# Fitting a helical minibinder to a DsrH family protein

The site on this DsrH family protein from Cycloclasticus posed a problem of mixed chemistry. Aromatic and aliphatic side chains lay between acidic patches, so a binder had to cover greasy surface while accommodating charges that are costly to remove from water.

Target sequence: MLYIVNKRTEALDSCIERVMSNDVVLLIEEAVLATVITKPPSILSKPIDQVQIYALSPDMKARGIDVNRCYEHIRYVDYAGFVELVENNNPVRSCC

Starting minibinder, 64 residues: SAVDREYLMVRGTLIRKFLNMARVLRASGALSPGEVDEIVAEQRRILDAALPRLARLHPRRRAQ

Predicted structure:
């Protein structure tokens, strides 16, 4: 299943609590801020076993986020990668 | 059909998310208007080239 998260707040936490093995998470819009290494650490500070975490790179660029300041296990996609994730990881769900 | 409706919903969502990204990038003030226009145009070309794949390979439900 593909989970799309657009908010960094409780919606992200709730989504991370529900993911299962082989699910994929795509962070878009303000949710991409959770990729940044912070104190205290974000919920994404540790990898999730058998779950891939992606962030939309145009949304990172729009917020001036340099990927070298982000957790190492985060992967990045542009809009072609976004479409590819939708193609390959059905069904698609939004985390609200 | 149900497949066509799902494709149109996903396509509409991607376009809205792209438009939101473009709005935030432009409002940030971090880049010149020309640089923003170039990024937005390139990302739109990438999106438009990729969207037809959803019509041909749409990840459909096999749920019973």
């Amino acid at each position: 299943m593909l989970y799309i998260v657009n908010k960094r707040t409780e919606a992200l936490d709730s989504c991370i609590e529900r993911v299962m093995s082989n699910d994929v998470v795509l962070l878009i819009e303000e949710a991409v801020l959770a990729t940044v290494i912070t104190k205290p650490p974000s919920i994404l500070s540790k990898p999730i076993d058998q779950v891939q975490i992606y962030a939309l790179s145009p949304d990172m660029k729009a917020r001036g986020i340099d990927v070298n300041r982000c957790y190492e296990h985060i992967r990045y996609v542009d809009y072609a990668g976004f479409v590819e994730l939708v193609e390959n990881n059905n069904p698609v769900r939004s985390c609200c | 059909s149900a497949v066509d409706r799902e494709y149109l919903m996903v396509r509409g969502t991607l376009i809205r998310k792209f438009l939101n990204m473009a709005r935030v990038l432009r409002a940030s003030g971090a880049l010149s208007p020309g640089e923003v226009d170039e990024i937005v145009a390139e990302q739109r070309r990438i999106l438009d080239a990729a969207l037809p794949r959803l019509a041909r390979l749409h990840p459909r439900r096999r749920a019973q």

The binder initially used two helices to cover target Tyr79, Phe82 and Val83, with salt bridges to target Glu29 and Glu87. All structures and effects on binding described here were computed rather than measured. Each variant was made from, and compared with, the best design so far, called the template. Residues belong to the binder unless identified as the target's.

## 1. Phe18 and Arg61

Changing phenylalanine 18 to lysine and arginine 61 to isoleucine made predicted affinity much lower. Phe18, in the first helix, had rested against target Tyr79, while Arg61 had no stable partner. The variant could not be placed reliably, perhaps because a charge had replaced a ring at a nonpolar contact.

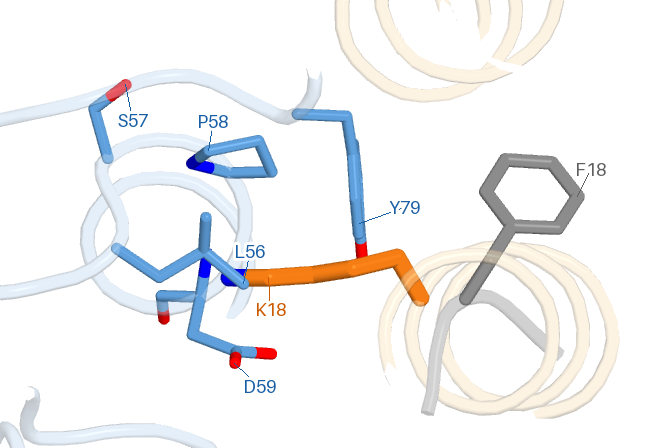
Phenylalanine 18 to lysine, overlaid on the template's pose, with the old side chain gray, the new one orange, and target residues including Pro58 and Tyr79 blue. Here and below, any dashes link polar atoms that lie close in one sampled model; the text goes by what most predictions agree on, which may be fewer bonds.

## 2. Ala50 and Arg61

With alanine 50 changed to tyrosine and arginine 61 to leucine, computed binding went down sharply. Ala50, in the second helix, had fitted against target Ala80 and Val83. No dependable complex emerged, and a phenol ring may have needed more room than the methyl group's niche offered.

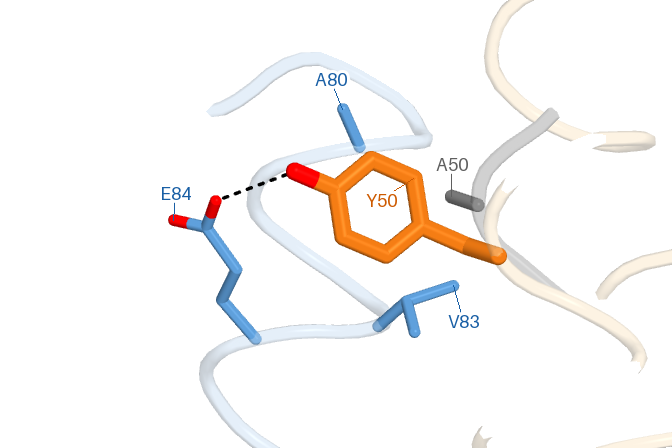
Alanine 50 to tyrosine, beside target Ala80, Val83 and Glu84.

## 3. Leu51 and Arg61

The variant combining leucine 51 to serine with arginine 61 to isoleucine was predicted to bind far worse. Leu51 had only grazed target Val83, and the new binding geometry was uncertain, so contacts explained little. Serine may have weakened the binder's own helical packing.

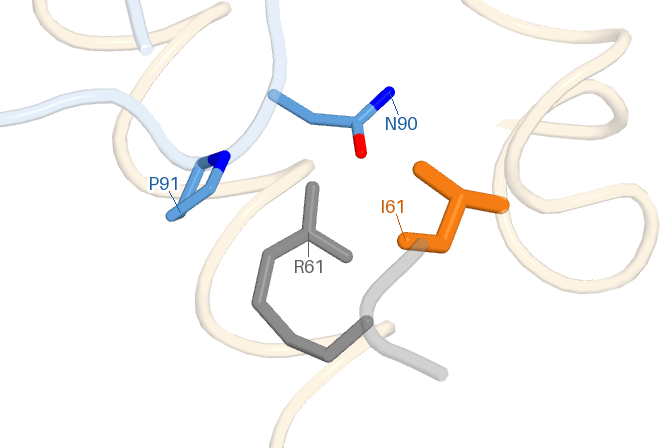
Arginine 61 to isoleucine, overlaid on the template's pose near target Asn90 and Pro91.

## 4. Leu14 and Ala50

Predicted affinity decreased greatly on changing leucine 14 to valine and alanine 50 to valine. Leu14 had touched target Phe82, and Ala50 target Ala80 and Val83. The new arrangement was unresolved, but valine shortens one side chain, enlarges the other and favors helices less than either.

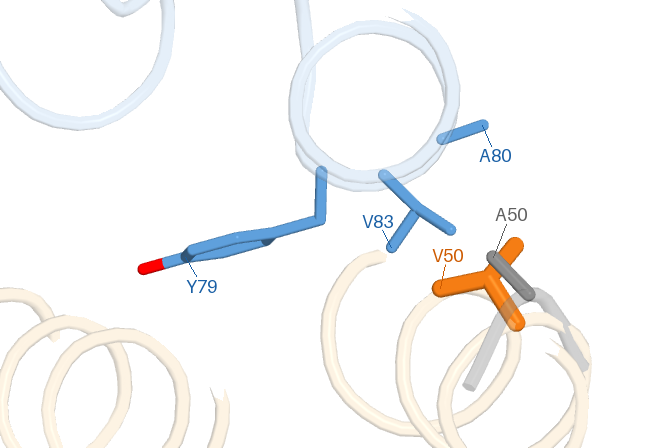
Alanine 50 to valine, beside target Tyr79, Ala80 and Val83.

## 5. Lys17 and Asn20

Changing lysine 17 to phenylalanine and asparagine 20 to histidine sent computed binding far down. Lys17 had lain against target Ile28 and formed a salt bridge with target Glu29, which Asn20 also touched. Phenylalanine cannot pair with a carboxylate, a possible reason that no convincing complex appeared.

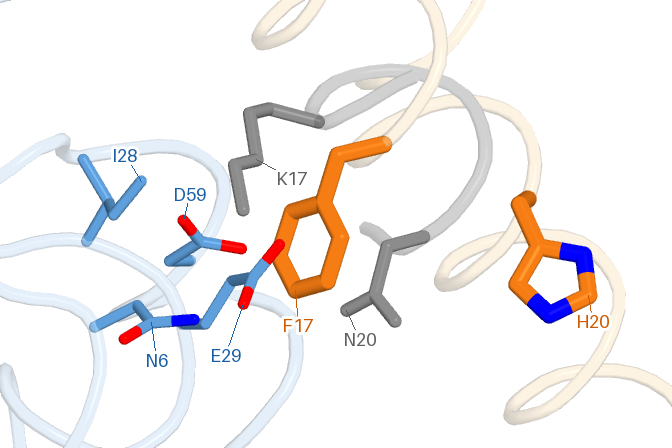
Lysine 17 to phenylalanine and asparagine 20 to histidine, overlaid on the template's pose near target Ile28, Glu29 and Asp59.

## 6. Ala50 and Arg60

Predicted affinity was much lower after changing alanine 50 to aspartate and arginine 60 to glutamate. Arg60 had merely brushed target Asn90, whereas Ala50 faced nonpolar surface. The variant's placement was doubtful, but burying a carboxylate against target Ala80 and Val83 would probably be costly.

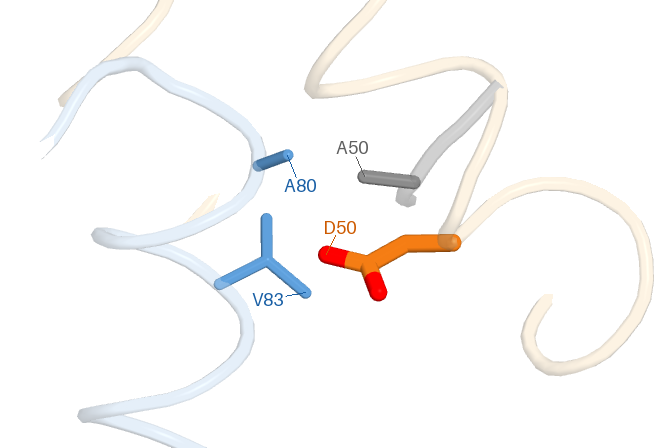
Alanine 50 to aspartate, overlaid on the template's pose near target Ala80 and Val83.

## 7. Leu14 and Met21

Changing leucine 14 to tyrosine and methionine 21 to lysine gave a design predicted to bind much worse. Met21 had spanned target Pro58, Asp59 and Tyr79, and Leu14 had met target Phe82. Added charge at 21 or bulk at 14 could explain why the binder found no reliable position.

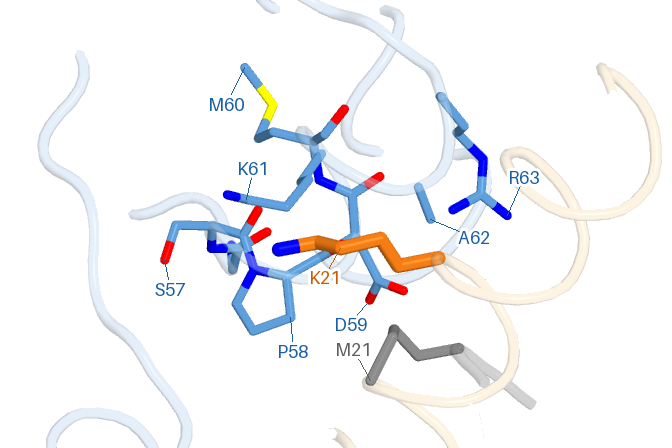
Methionine 21 to lysine, overlaid on the template's pose near target Pro58, Asp59 and Ala62.

## 8. Gln43 and Arg61

Computed binding went down steeply with glutamine 43 changed to isoleucine and arginine 61 to lysine. Gln43, in the second helix, had contacted target Pro58 and Tyr79. A branched, nonpolar replacement may have fitted poorly, although there was no trustworthy geometry to confirm this.

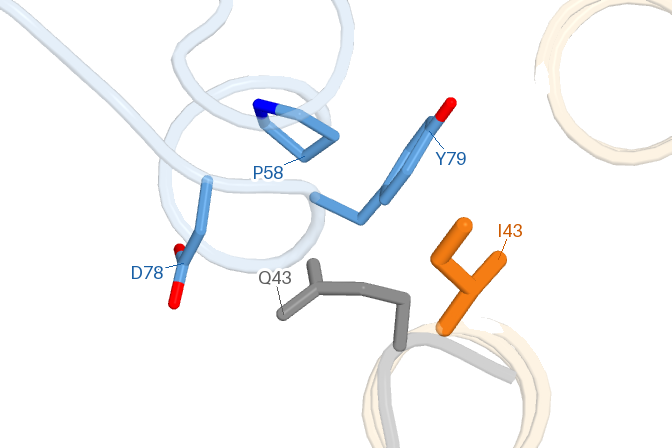
Glutamine 43 to isoleucine, overlaid on the template's pose near target Pro58, Asp78 and Tyr79.

## 9. Ile46 and Arg53

Changing isoleucine 46 to valine and arginine 53 to lysine greatly decreased predicted affinity. Ile46 had covered target Tyr79 and Ala80, while Arg53 formed a salt bridge with target Glu87. Both changes conserved chemical class, yet the complex became uncertain, suggesting that reach and shape mattered.

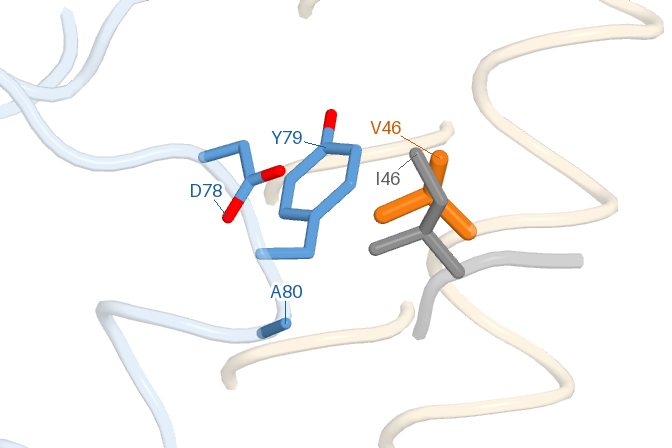
Isoleucine 46 to valine, beside target Asp78, Tyr79 and Ala80.

## 10. Gln43

Changing glutamine 43 to asparagine made predicted affinity much higher. The shorter amide kept its contacts with target Pro58 and Tyr79. Elsewhere, Met21 reached target Ala62 and Val24 reached target Arg63, while Ile39 left target Lys61. Removing one methylene may have let the first helix settle more favorably. This variant became the template.

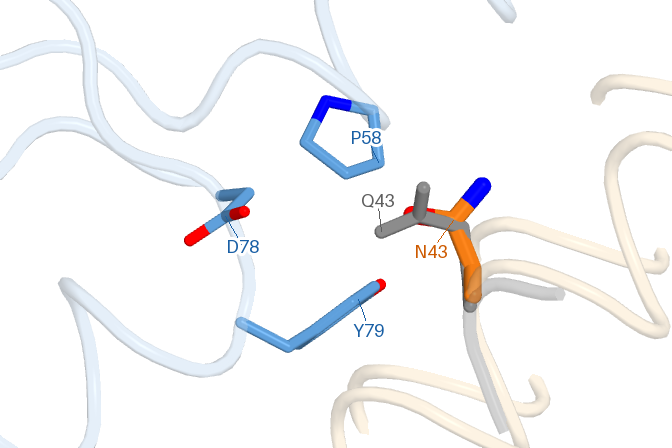
Glutamine 43 to asparagine, beside target Pro58, Asp78 and Tyr79.

## 11. Val24

With valine 24 changed to arginine, the binder was predicted to bind far worse. This first-helix position still touched target Ala62 and Arg63, but now brought a positive charge close to the latter. Asn20 also lost contact with target Glu29. Repulsion without a compensating gain was a plausible cause.

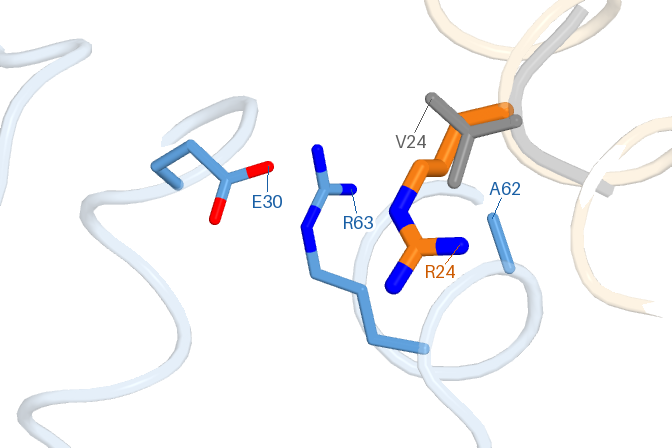
Valine 24 to arginine, beside target Glu30, Ala62 and Arg63.

## 12. Leu25 and Leu51

Predicted affinity decreased sharply on changing leucine 25 to glutamate and leucine 51 to tryptophan. Leu25 had covered target Ala62, while Leu51 lay at the fringe of the interface. The variant had no well-defined placement; either change could have disturbed a fit suited to leucine.

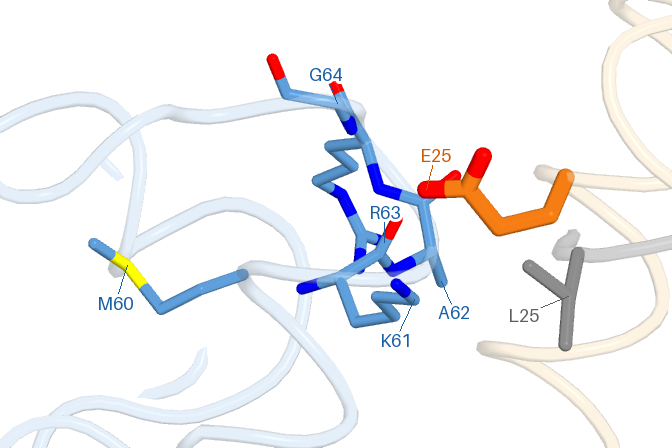
Leucine 25 to glutamate, overlaid on the template's pose near target Lys61, Ala62 and Arg63.

## 13. Asn20 and Val24

Changing asparagine 20 to glutamate and valine 24 to arginine drove computed binding far down. Salt bridges formed from Glu20 to target Arg63 and from Arg24 to target Glu30, with more appearing elsewhere. However, Glu20 sat near target Glu29, Glu30 and Asp59, and Arg24 near target Arg63. Met21 also lost target Asp59 and Tyr79, and Asn43 lost target Pro58. Repulsion and lost packing apparently outweighed the new pairings.

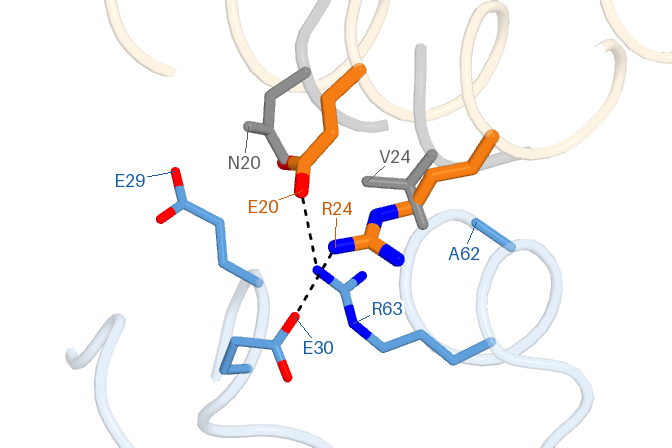
Asparagine 20 to glutamate and valine 24 to arginine, beside target Glu29, Glu30, Ala62 and Arg63.

## 14. Leu25

Predicted affinity was far lower with leucine 25 changed to tryptophan. Leucine had met target Ala62, and its replacement left the binding mode uncertain. Since both side chains are hydrophobic, this isolated change suggested that size and shape mattered here.

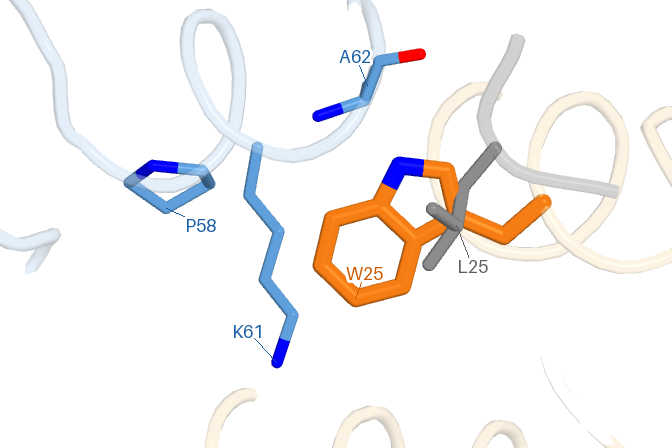
Leucine 25 to tryptophan, beside target Pro58, Lys61 and Ala62.

## 15. Lys17 and Val24

On changing lysine 17 to arginine and valine 24 to arginine, predicted affinity increased. Arg17 kept the salt bridge to target Glu29, added one to target Asp59, and exchanged contact with target Ile28 for target Leu56. Glu6 gained a hydrogen bond to the backbone of target Val92, and Val10 met target Phe82. Against this, both arginines lay near target Arg63, Asn20 lost target Glu29, and Met21 lost target Asp59 and Tyr79.

Only Arg17 distinguished this design from variant 11, so its broad guanidinium group, able to engage two carboxylates, probably more than offset the cost of Arg24. Both changes were carried forward.

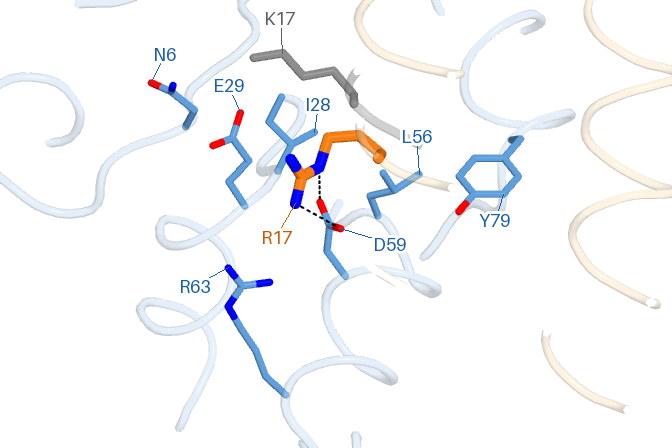
Lysine 17 to arginine, beside target Ile28, Glu29, Leu56, Asp59 and Arg63.

## 16. Glu6 and Met21

The variant changing glutamate 6 to leucine and methionine 21 to arginine was predicted to bind much worse. Leucine's side chain could not keep the hydrogen bond to target Val92, and arginine put charge where Met21 had touched target Pro58 and Ala62. Either might explain the lack of a credible complex.

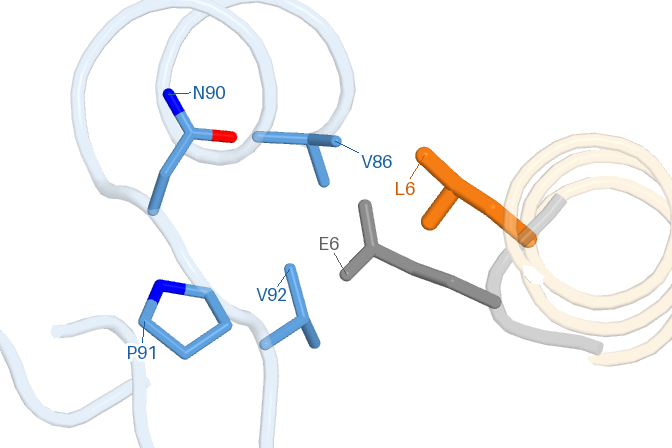
Glutamate 6 to leucine, overlaid on the template's pose near target Asn90, Pro91 and Val92.

## 17. Asn43 and Arg53

Computed binding went down greatly after changing asparagine 43 to valine and arginine 53 to histidine. Asn43 had touched target Tyr79, while Arg53 lay across target Val83 and paired with target Glu84 and Glu87. The new geometry was unreliable, but histidine, shorter and mostly neutral, would probably lose those salt bridges.

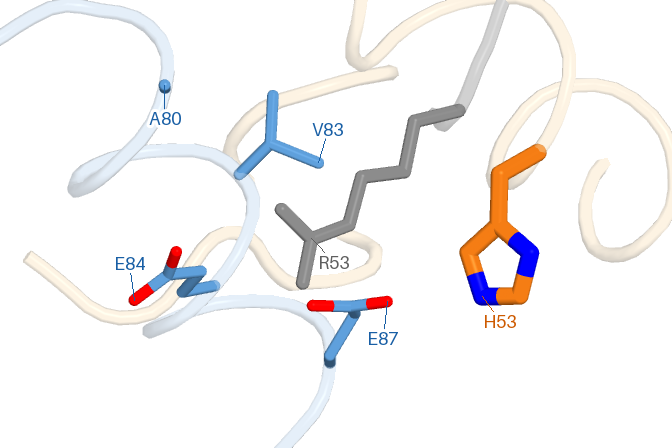
Arginine 53 to histidine, overlaid on the template's pose near target Val83, Glu84 and Glu87.

## 18. Asn20 and Pro59

With asparagine 20 changed to aspartate and proline 59 to alanine, the design was predicted to bind better. Neither position had held a stable contact, and Asp20 now lay near the like charge of target Asp59, so local contacts did not explain the gain.

Elsewhere, Ala50 met target Tyr79, Leu57 met target Val86, and Arg60 paired with target Glu87, while Ile46 left target Ala80. Removing proline may have regularized the end of the second helix, but neither change was tested alone. Both entered the template.

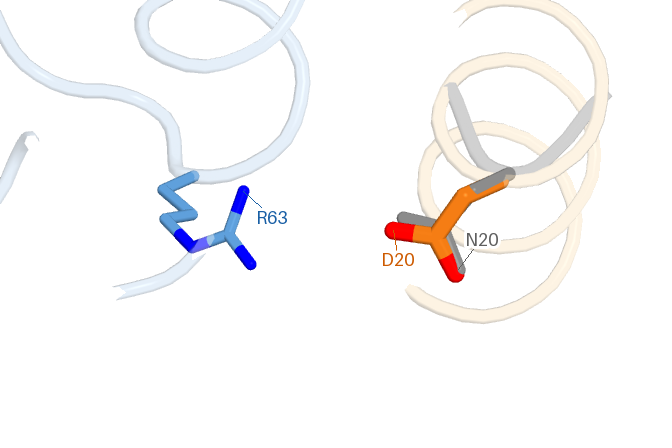
Asparagine 20 to aspartate, shown with target Arg63.

## 19. Arg16

Changing arginine 16 to methionine left predicted affinity essentially unchanged. Neither side chain engaged the target consistently from this first-helix position, which probably explained the indifference. The template kept Arg16.

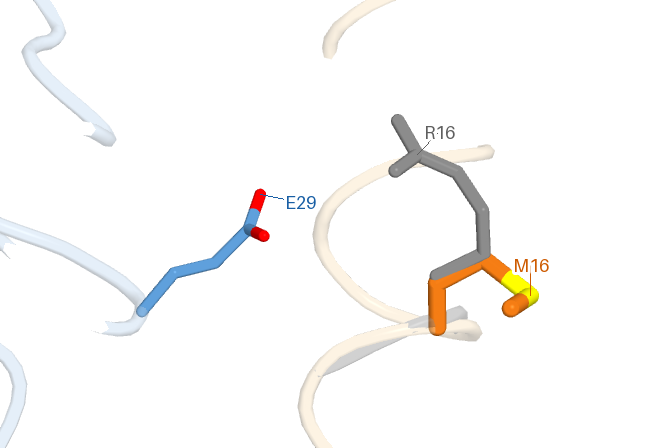
Arginine 16 to methionine, shown with target Glu29.

## The resulting design and the target's preferences

Variant 18 was the best overall, with predicted affinity far higher than the starting design's. It carried Arg17, Asp20, Arg24, Asn43 and Ala59.

Final sequence: SAVDREYLMVRGTLIRRFLDMARRLRASGALSPGEVDEIVAENRRILDAALPRLARLHARRRAQ

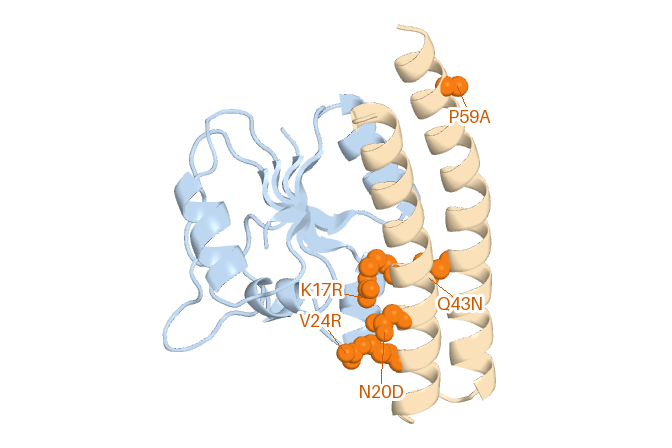
The final complex, with the target pale blue, the binder pale orange, and side chains differing from the start as orange spheres.

The predictions favored a closely fitted nonpolar center. Leu14, Phe18, Ile46, Leu47 and a small Ala50 surrounded target Tyr79, while Val10, Leu14, Leu54 and Leu57 covered target Phe82, Val83 and Val86. Met21 and Leu25 supplied medium-sized hydrophobic groups against target Ala62. Beside this center, the short amide of Asn43 gave the clearest predicted gain.

Around the edges, the predictions favored long cationic side chains facing acidic pairs: Arg17 for target Glu29 and Asp59, and Arg53 for target Glu84 and Glu87. Glu6 and Arg61 added hydrogen bonds to the target's backbone. Asp20 and Ala59 were supported only as a pair, and Arg24 only alongside Arg17.

The predictions disfavored tryptophan at 25 and uncompensated positive charge near target Arg63. Less directly, because the changes came in pairs, they argued against charge at 18, 21, 25 or 50, anything larger than alanine at 50, branched nonpolar residues at 43, and shorter side chains at 46 and 53.